Nanobody recognition of TsaE

The target is the tRNA threonylcarbamoyladenosine biosynthesis protein TsaE from Spirochaetota.

Target sequence: MNKSFISKSVEDTFNIGKSLATDVKPGDVFLISGSLGAGKSVLIRGIAYGLGVEEDLPSPTYTLVNEYSGKYKIYHFDFYRVEDPYELYEIGFEEYIYSDAVSFIEWPSKCGDMTPVDAIVVEINLRGDEREIHITWKK

Starting nanobody, numbered sequentially along the chain: EVQLVESGGGLVQAGGSLRLFCAASGFSLSGYNIAWLRQAPGKRREWVALINPRGKPYYADSVKDRFTISRDNAKNTVSLQMNSLKPEDTAIYFCARPISVFETLWGQGTQVTVSS

Backbone model:
């Protein structure tokens, strides 16, 4: 199942995220790719808001993972700074993603073969001032 | 050349047991995360269990304490022992090796049917 959106603003990206919340199920893992400034954290905040999380979700670039509570337990990962796969082992990455929590992972290429099977793949591509957001649910 | 093949599916009565096997050819399983997933008719495929390269298992809450994943590196297989089966466990069961964000090696699937 695929969905595609065009976002014209930060507000659009947030509202797209909010609209996705109704499709979220326990244990879902979102792999969110895009360049710096593409809107990854804005999209995540939108989804989390739709799941009942009222606080902001700043990207945890230095801490690697932050935890929130809404309709589900939520983990937000940012692997921008990850250079050694051992870092994922050290934070107990497997314990987070193989749970009933909902996880959002920025910079997911850093996961390599630790990438969760059947994760939801999100790609945010720049188009001038606009963003193209493509979402693939694996069956 | 590189493939995963599932076996051991079948028809079983509620409360019964089945053991599924996932056999690899063209590569050694011993360095990889191997997962079992299942898909019931009309439902999204869902994760069931995973065993990591170090042999640590993880389970979905719906199967915890009933299912056991294990690895036999000498036979190049991963197995899923399924006990106390319920009608809601009826599904096609797949084994899989995650590779990257965009790539997963999948088996063909094996049908498990649990009758009441």
């Amino acid at each position: 199942m695929n969905k595609s959106f065009i976002s014209k603003s930060v507000e659009d990206t947030f509202n797209i995220g909010k609209s996705l919340a109704t499709d979220v199920k326990p244990g879902d893992v979102f792999l969110i790719s895009g360049s710096l400034g593409a809107g990854k954290s804005v999209l995540i905040r939108g989804i989390a808001y739709g799941l009942g999380v009222e606080e902001d979700l700043p990207s945890p670039t230095y801490t690697l993972v932050n935890e929130y509570s809404g309709k589900y337990k939520i983990y937000h990962f940012d692997f921008y700074r990850v250079e050694d796969p051992y870092e994922l082992y050290e934070i107990g990455f497997e314990e987070y993603i193989y749970s009933d929590a909902v996880s959002f992972i920025e910079w997911p290429s850093k996961c390599g073969d630790m990438t969760p099977v059947d994760a939801i793949v999100v790609e945010i591509n720049l188009r001038g001032d606009e963003r193209e957001i493509h979402i693939t649910w694996k069956k | 050349e590189v493939q995963l093949v599932e076996s051991g599916g079948g028809l079983v009565q509620a409360g019964g047991s089945l053991r599924l096997f996932c056999a690899a050819s063209g590569f050694s399983l011993s360095g990889y995360n191997i997962a079992w997933l299942r898909q019931a008719p009309g439902k999204r495929r869902e994760w069931v269990a995973l065993i990591n390269p170090r042999g640590k298992p993880y389970y979905a809450d719906s199967v915890k304490d009933r299912f056991t994943i294990s690895r036999d590196n000498a036979k190049n297989t991963v197995s899923l022992q399924m006990n106390s089966l319920k009608p809601e466990d009826t599904a096609i069961y797949f084994c899989a090796r995650p590779i990257s964000v965009f790539e997963t090696l999948w088996g063909q699937g094996t049908q498990v049917t649990v009758s009441s």

All structures and binding effects described here come from computation, and none has been measured.

Step 1. I99L, in the binder's CDR3, is predicted to impair binding. Ile99 makes a backbone-to-backbone hydrogen bond with target Asp113, whereas Leu99 keeps no consistent contact, and binder Thr104 also leaves target Val117. Leucine has the same backbone groups, so moving the side-chain branch probably acts indirectly, through the shape of the loop. The starting design remains the current lead.

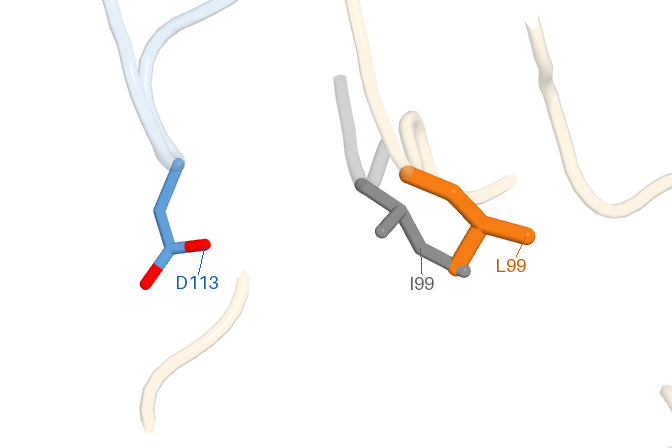
I99L near target Asp113, with the old side chain in gray, the new one in orange and target residues in blue. Only one of the repeated predictions is pictured each time, with dashes for its possible hydrogen bonds; the text counts only contacts that most of the models share.

Step 2. With Y32I, in CDR1, computed binding is essentially unchanged. Tyrosine and isoleucine both merely graze target Asp113, suggesting that the aromatic ring contributes little. Elsewhere, binder Pro53 gains a contact with target Tyr89 while binder Thr104 loses one with target Val117. The change is not kept.

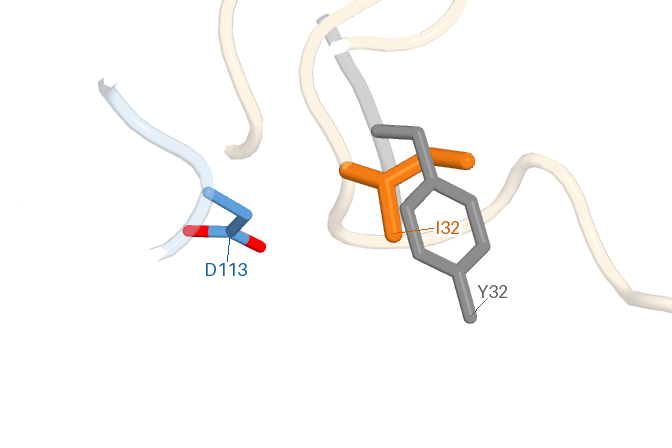
Y32I beside target Asp113.

Step 3. Y32S+Y58I+S100M+V101I sends predicted affinity sharply down, and the variant cannot be placed reliably on the target. In the current lead, binder Tyr32 and Ser100 make only glancing contacts. Binder Tyr58, however, hydrogen-bonds to target Glu94 and Glu95, and binder Val101 nestles against target Leu31, Pro108 and Val121. Two well-engaged positions are thus altered at once, but the loss cannot be assigned to any single change. The set is dropped.

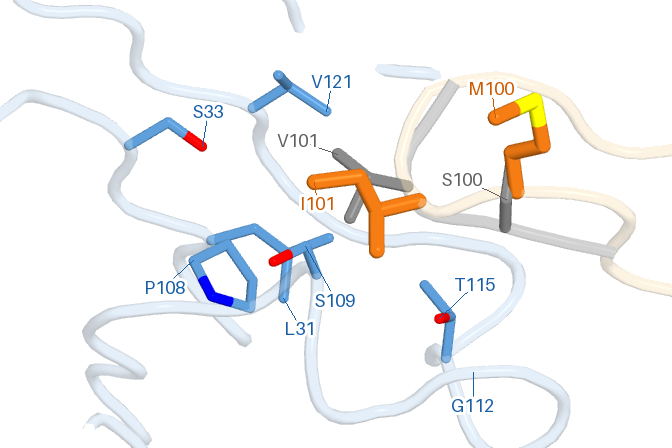
V101I and S100M with target Leu31, Pro108, Gly112, Thr115 and Val121.

Step 4. P98H, in CDR3, has a strongly negative predicted effect. Binder Pro98 rests against Val117 in a target loop, a compact nonpolar contact, while the histidine variant has no dependable bound arrangement. The larger imidazole ring may not fit so close to that loop. Proline stays in the current lead.

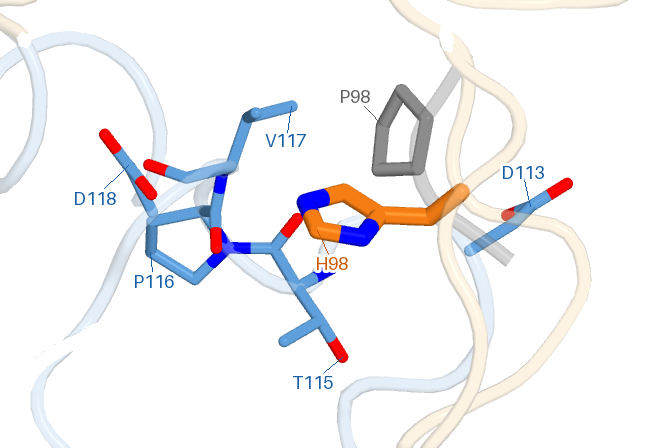
P98H laid onto the earlier design's pose, with target residues Asp113 and Thr115 to Asp118.

Step 5. With Y32S alone, computed binding goes up. Binder Tyr32 only brushes target Asp113, and Ser32 has no lasting contact at all, so the contacts do not explain the gain. Since isoleucine here was neutral, a small polar residue may simply suit CDR1 better than a bulky one. The result also suggests that Y32S was not the source of the loss in step 3. This variant becomes the current lead.

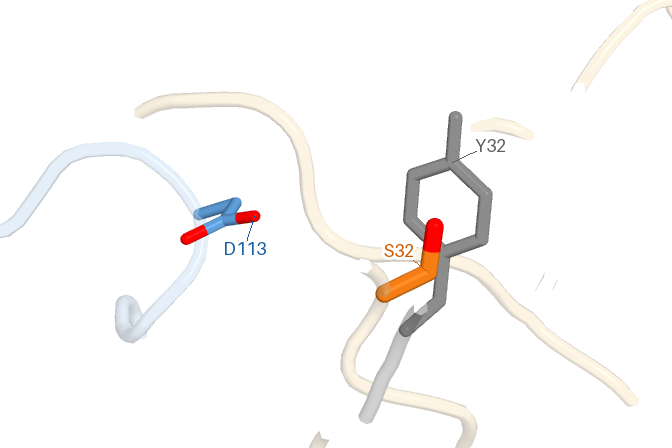
Y32S beside target Asp113.

Step 6. V101E, in CDR3, makes the modelled interaction much weaker. Glu101 keeps valine's contact with target Pro108 and its backbone hydrogen bond to Lys138, and adds hydrogen bonds to target Ser33 and the Ser109 backbone. However, it gives up the hydrophobic strand residues Leu31 and Val121, and binder Tyr58 loses its bond to target Glu95. The new bonds probably cannot repay the cost of taking a carboxylate out of water and into a largely nonpolar site. Valine is retained.

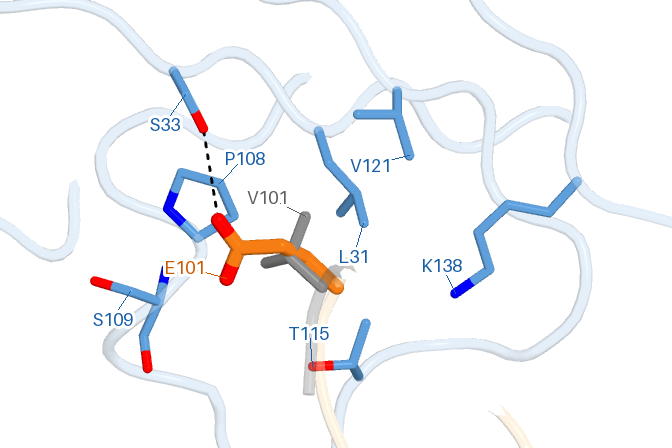
V101E among target Leu31, Ser33, Pro108, Ser109, Val121 and Lys138.

Step 7. For G31Q+R54I+P98L+S100P, predicted affinity falls steeply, and no trustworthy complex emerges. In the current lead, binder Arg54 lies against target Tyr89 and binder Pro98 against target Val117, while Gly31 and Ser100 of the binder hardly reach the target. Removing one proline and introducing another two residues later could reshape CDR3, although the four changes cannot be separated. None is kept.

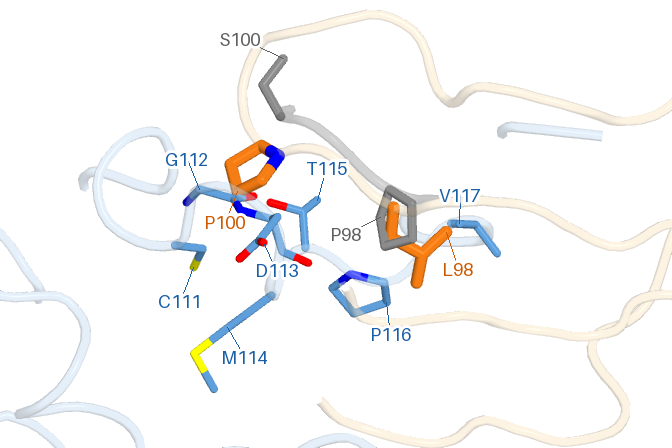
P98L and S100P laid onto the earlier design's pose, along target residues Cys111 to Val117.

Step 8. N52I+P98G+I99L+T104F is predicted to impair binding severely, leaving the binder's placement uncertain. Isoleucine cannot reproduce the side-chain hydrogen bond from binder Asn52 to target Glu94. The other three changes affect CDR3 residues that meet target Asp113 and Val117, and they include I99L, already unfavorable alone. Several causes are plausible, and the current lead stands.

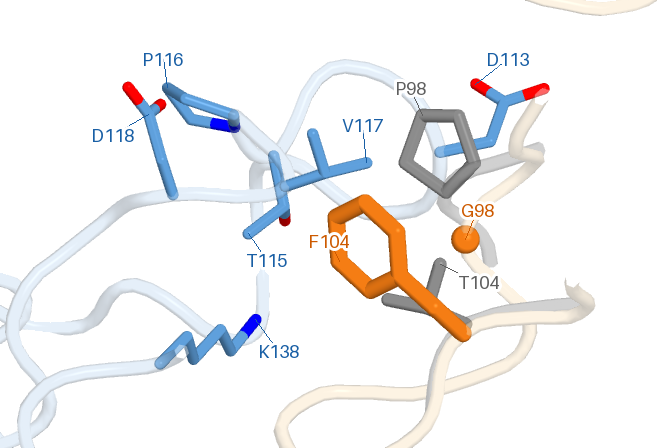
T104F and P98G laid onto the earlier design's pose, near target Asp113, Val117, Asp118 and Lys138.

Step 9. Computed binding goes down with T104I, in CDR3. Isoleucine preserves threonine's contact with target Val117 and also reaches target Lys138, so lost packing is not the explanation. Threonine's smaller size or its hydroxyl may be better suited to a spot bordered by a charged side chain. The change is set aside.

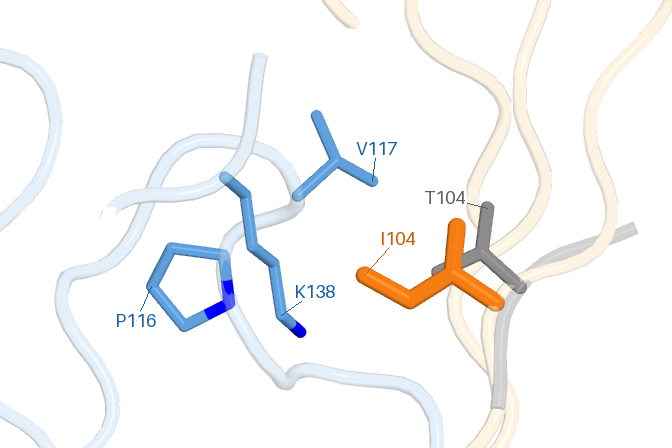
T104I with target Pro116, Val117 and Lys138.

Step 10. The predicted effect of S100Y, also in CDR3, is large and negative. Binder Ser100 only skims target Gly112, Thr115 and Lys138, yet with tyrosine in its place the complex can no longer be modelled with confidence. A residue with little contact can still have little room, and the ring may crowd the target loop or distort CDR3. Serine stays.

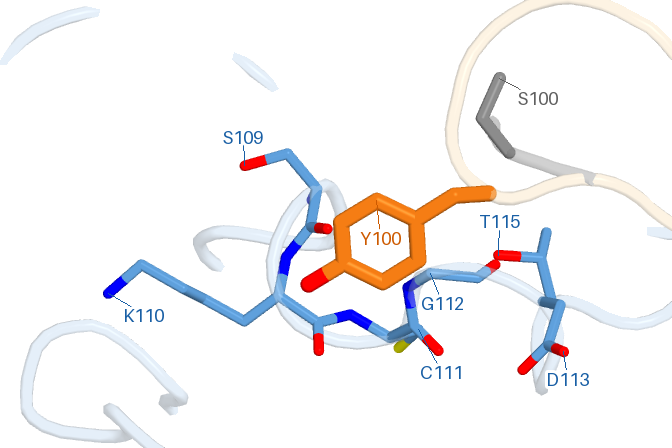
S100Y laid onto the earlier design's pose, near target residues Ser109 to Asp113 and Thr115.

Step 11. With N33Q, in CDR1, predicted affinity rises. Binder Asn33 hydrogen-bonds to the backbone of target Asp113, whereas Gln33, one methylene longer, bonds to the Thr115 backbone and lies against Met114. Binder Ala35 now meets target Val117, and binder Pro53 meets Asp113 and Met114. In exchange, binder Tyr58 parts from target Tyr98, and binder Ile99 loses its backbone bond to Asp113. The longer amide appears to allow a closer overall fit to this target loop, and the variant becomes the current lead.

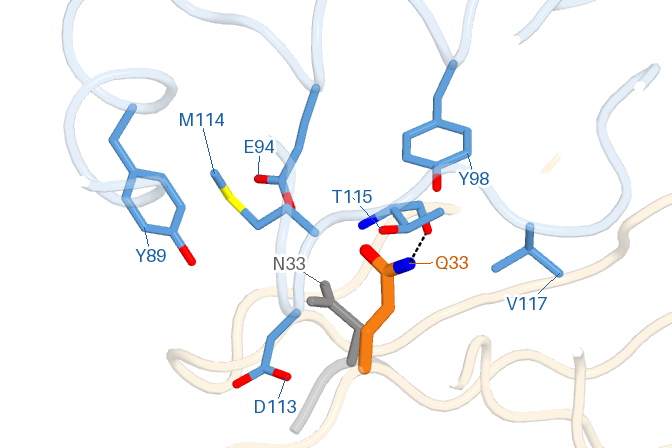
N33Q with target Asp113, Met114, Thr115 and Val117, alongside Tyr89, Glu94 and Tyr98.

Step 12. The modelled interaction gets far weaker with F102G, in CDR3. The ring of binder Phe102 covers Val121 and Glu123 on a target strand, and the glycine variant finds no convincing way to dock. Glycine removes that broad contact surface and makes the backbone more flexible, and either could account for the loss. The ring is retained.

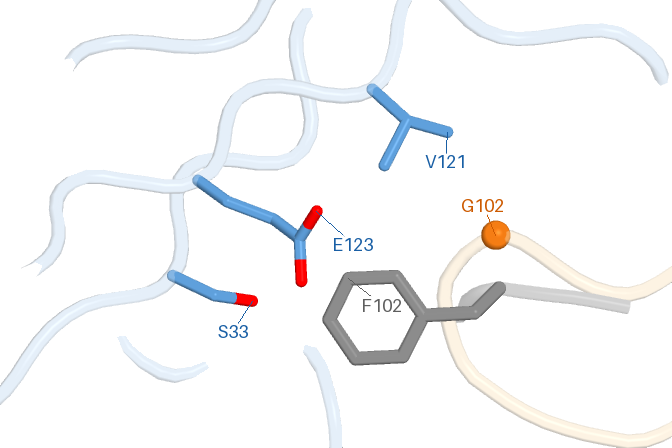
F102G laid onto the earlier design's pose, with target Ser33, Val121 and Glu123.

Step 13. S100Q lowers computed binding greatly. Glutamine, like serine, makes only marginal contact with target Thr115, while binder Pro53 loses its contacts with target Asp113 and Met114. The local contacts do not explain so large a fall, but together with S100Y it suggests that a larger residue here unsettles the binder's seating. The current lead is unchanged.

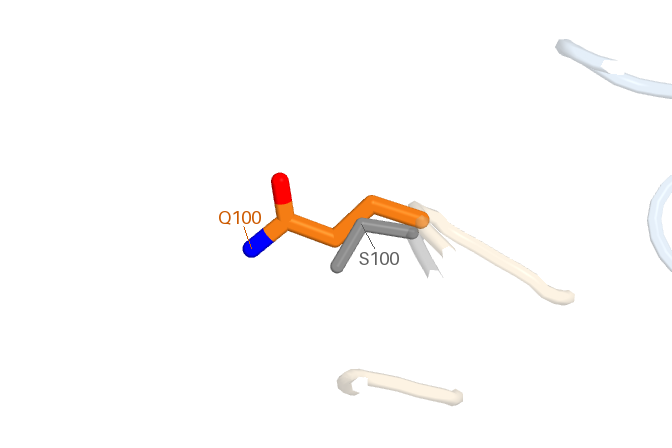
S100Q, with no target residue close enough to be drawn.

Step 14. Under N52F+K56Y+Y58H+F102N, predicted affinity falls a long way, and the binding geometry is left unresolved. Three changes affect the CDR2 residues facing target Glu94 and Glu95: Asn52 and Tyr58 supply hydrogen bonds, and Lys56 forms a salt bridge with Glu95. The fourth takes away the ring over target Val121 and Glu123. Losing both charge pairing and aromatic packing is a likely cause, though the share of each is unknown. The set is discarded.

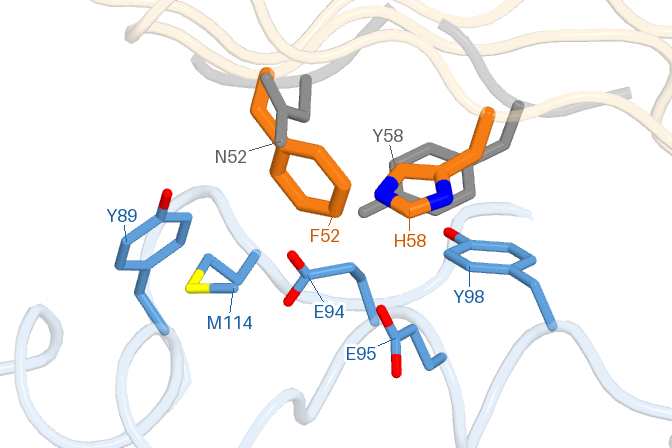
Y58H and N52F with target Tyr89, Glu94, Glu95, Tyr98 and Met114.

Step 15. P57I, in CDR2, is predicted to improve binding. Neither proline nor isoleucine stays in contact with the target. Elsewhere, binder Arg44 gains a contact with target Lys138, and binder Pro53 loses one with target Met114, which offers no clear explanation. Lifting proline's backbone constraint may help the neighboring Lys56 and Tyr58 settle against the target's glutamates. The change is carried into the current lead.

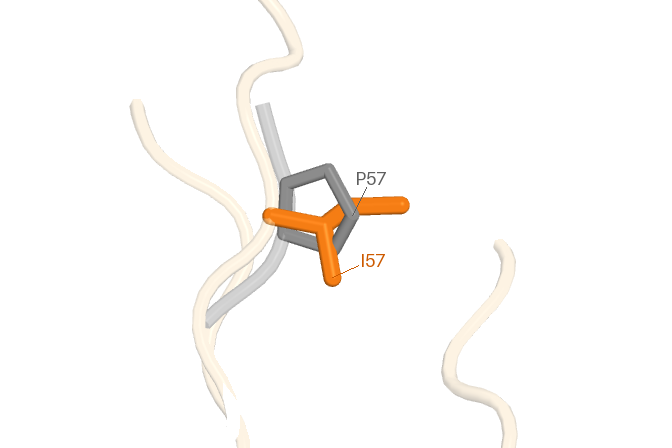
P57I, with no target residue close enough to be drawn.

Step 16. S100E has a negative predicted effect. Glutamate scarcely reaches target Thr115, just as serine does, and the contact between binder Arg44 and target Lys138 disappears. The added charge finds no partner. Aromatic, amide and acidic replacements have now each fared worse than serine, which points to size more than to any particular chemistry. Ser100 is kept.

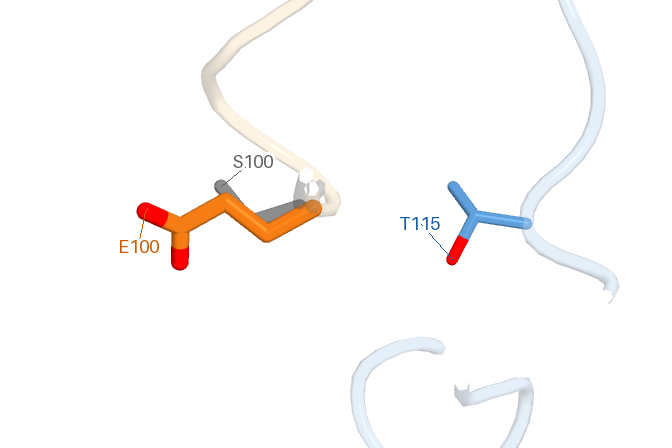
S100E beside target Thr115.

Step 17. R54K, in CDR2, leaves predicted affinity about where it was. Both long, basic side chains lie against Tyr86 and Tyr89 on a target helix, so arginine's guanidinium group seems dispensable. Other contacts are traded: binder Gln33 and Ser100 gain hydrogen bonds to target Asp113 and Lys138, binder Arg44 shifts from Lys138 to Trp137, and binder Arg45 loses its backbone bond to Lys139. The change is not adopted.

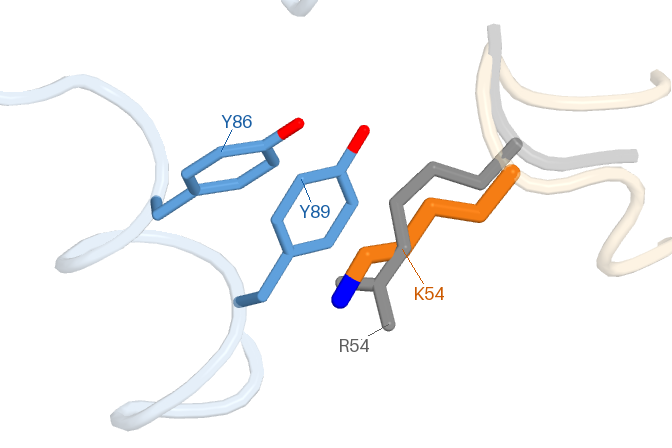
R54K against target Tyr86 and Tyr89.

Step 18. With R54Y+Y58L+P98S+F102Y, the modelled interaction gets stronger. Binder Tyr54 keeps the contacts with target Tyr86 and Tyr89 and adds a hydrogen bond to the Tyr86 backbone. Leu58 gives up tyrosine's hydrogen bonds to target Glu94 and Glu95 but still lies against both, while binder Lys56 gains packing with Tyr89 and Glu95. In CDR3, Ser98 stays against target Thr115 and exchanges the Val117 contact for a hydrogen bond to Lys138. Tyr102 still covers target Val121 and Glu123 and gains a backbone-to-backbone bond with Lys139. Binder Pro53 returns to target Met114, although binder Gln33 and Ala35 lose their links to Thr115 and Val117. No change can be credited individually, but in this combination neither Pro98 nor the Tyr58 hydroxyl is required. All four are kept.

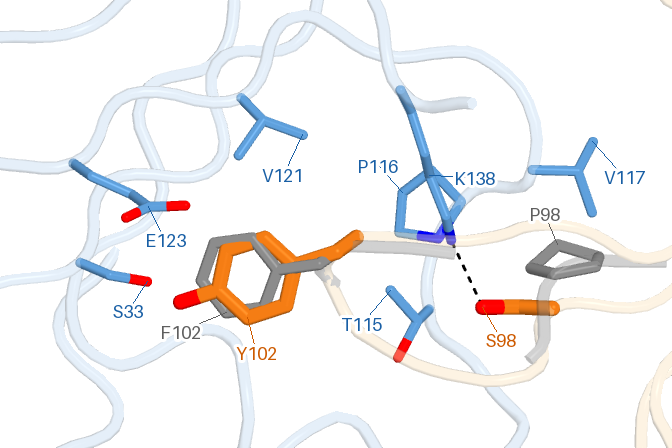
F102Y and P98S with target Thr115, Val117, Val121, Glu123 and Lys138.

The best design overall is that of step 18, Y32S+N33Q+R54Y+P57I+Y58L+P98S+F102Y, whose computed binding is far stronger than that of the starting nanobody and whose interface is modelled with confidence.

Final sequence: EVQLVESGGGLVQAGGSLRLFCAASGFSLSGSQIAWLRQAPGKRREWVALINPYGKILYADSVKDRFTISRDNAKNTVSLQMNSLKPEDTAIYFCARSISVYETLWGQGTQVTVSS

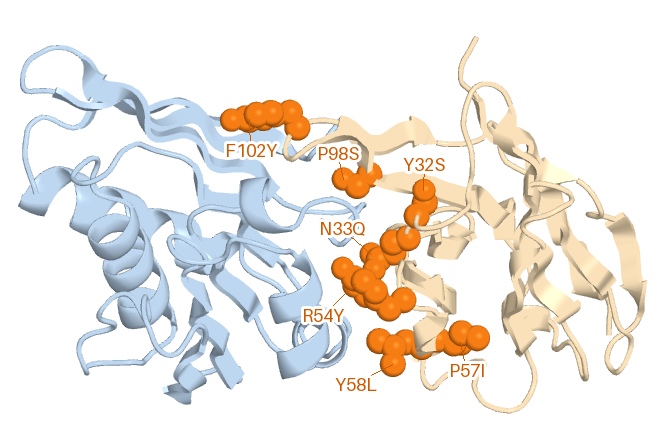
The whole final complex, with the target in pale blue, the binder in pale orange and the side chains that differ from the start as orange spheres.

The predictions favor a CDR3 that places a compact hydrophobic residue, Val101, against target Leu31 and Pro108, and an aromatic ring at binder position 102 over target Val121 and Glu123. Around these they favor isoleucine at 99 and small hydroxyl-bearing residues: Ser100, Thr104 and, in the final combination, Ser98. All three hydrogen-bond to target Lys138 in the final model, Ser100 through its backbone.

In CDR2, the favored design offers a hydrogen-bonding Asn52 and a positive Lys56 to target Glu94 and Glu95, with Leu58 alongside. Position 54 carries a long or aromatic side chain against target Tyr86 and Tyr89. Ser32, Gln33 and Ile57 of the binder each improve computed binding, although none holds a steady contact in the final model.

The framework also carries part of the modelled interface, though no step alters it. Binder Leu37 and Trp106 lie against target Val117 and Asp118, binder Trp47 and Leu50 meet target Tyr98, and binder Arg44 and Arg45 form salt bridges with target Asp28 and Asp118, respectively.

The predictions argue against a carboxylate at binder position 101, loss of the ring at 102, larger side chains at 100, histidine at 98, leucine at 99 and isoleucine at 104. Across these steps, they favor preserving the nonpolar contacts of CDR3 while keeping the residues at 98, 100 and 104 small.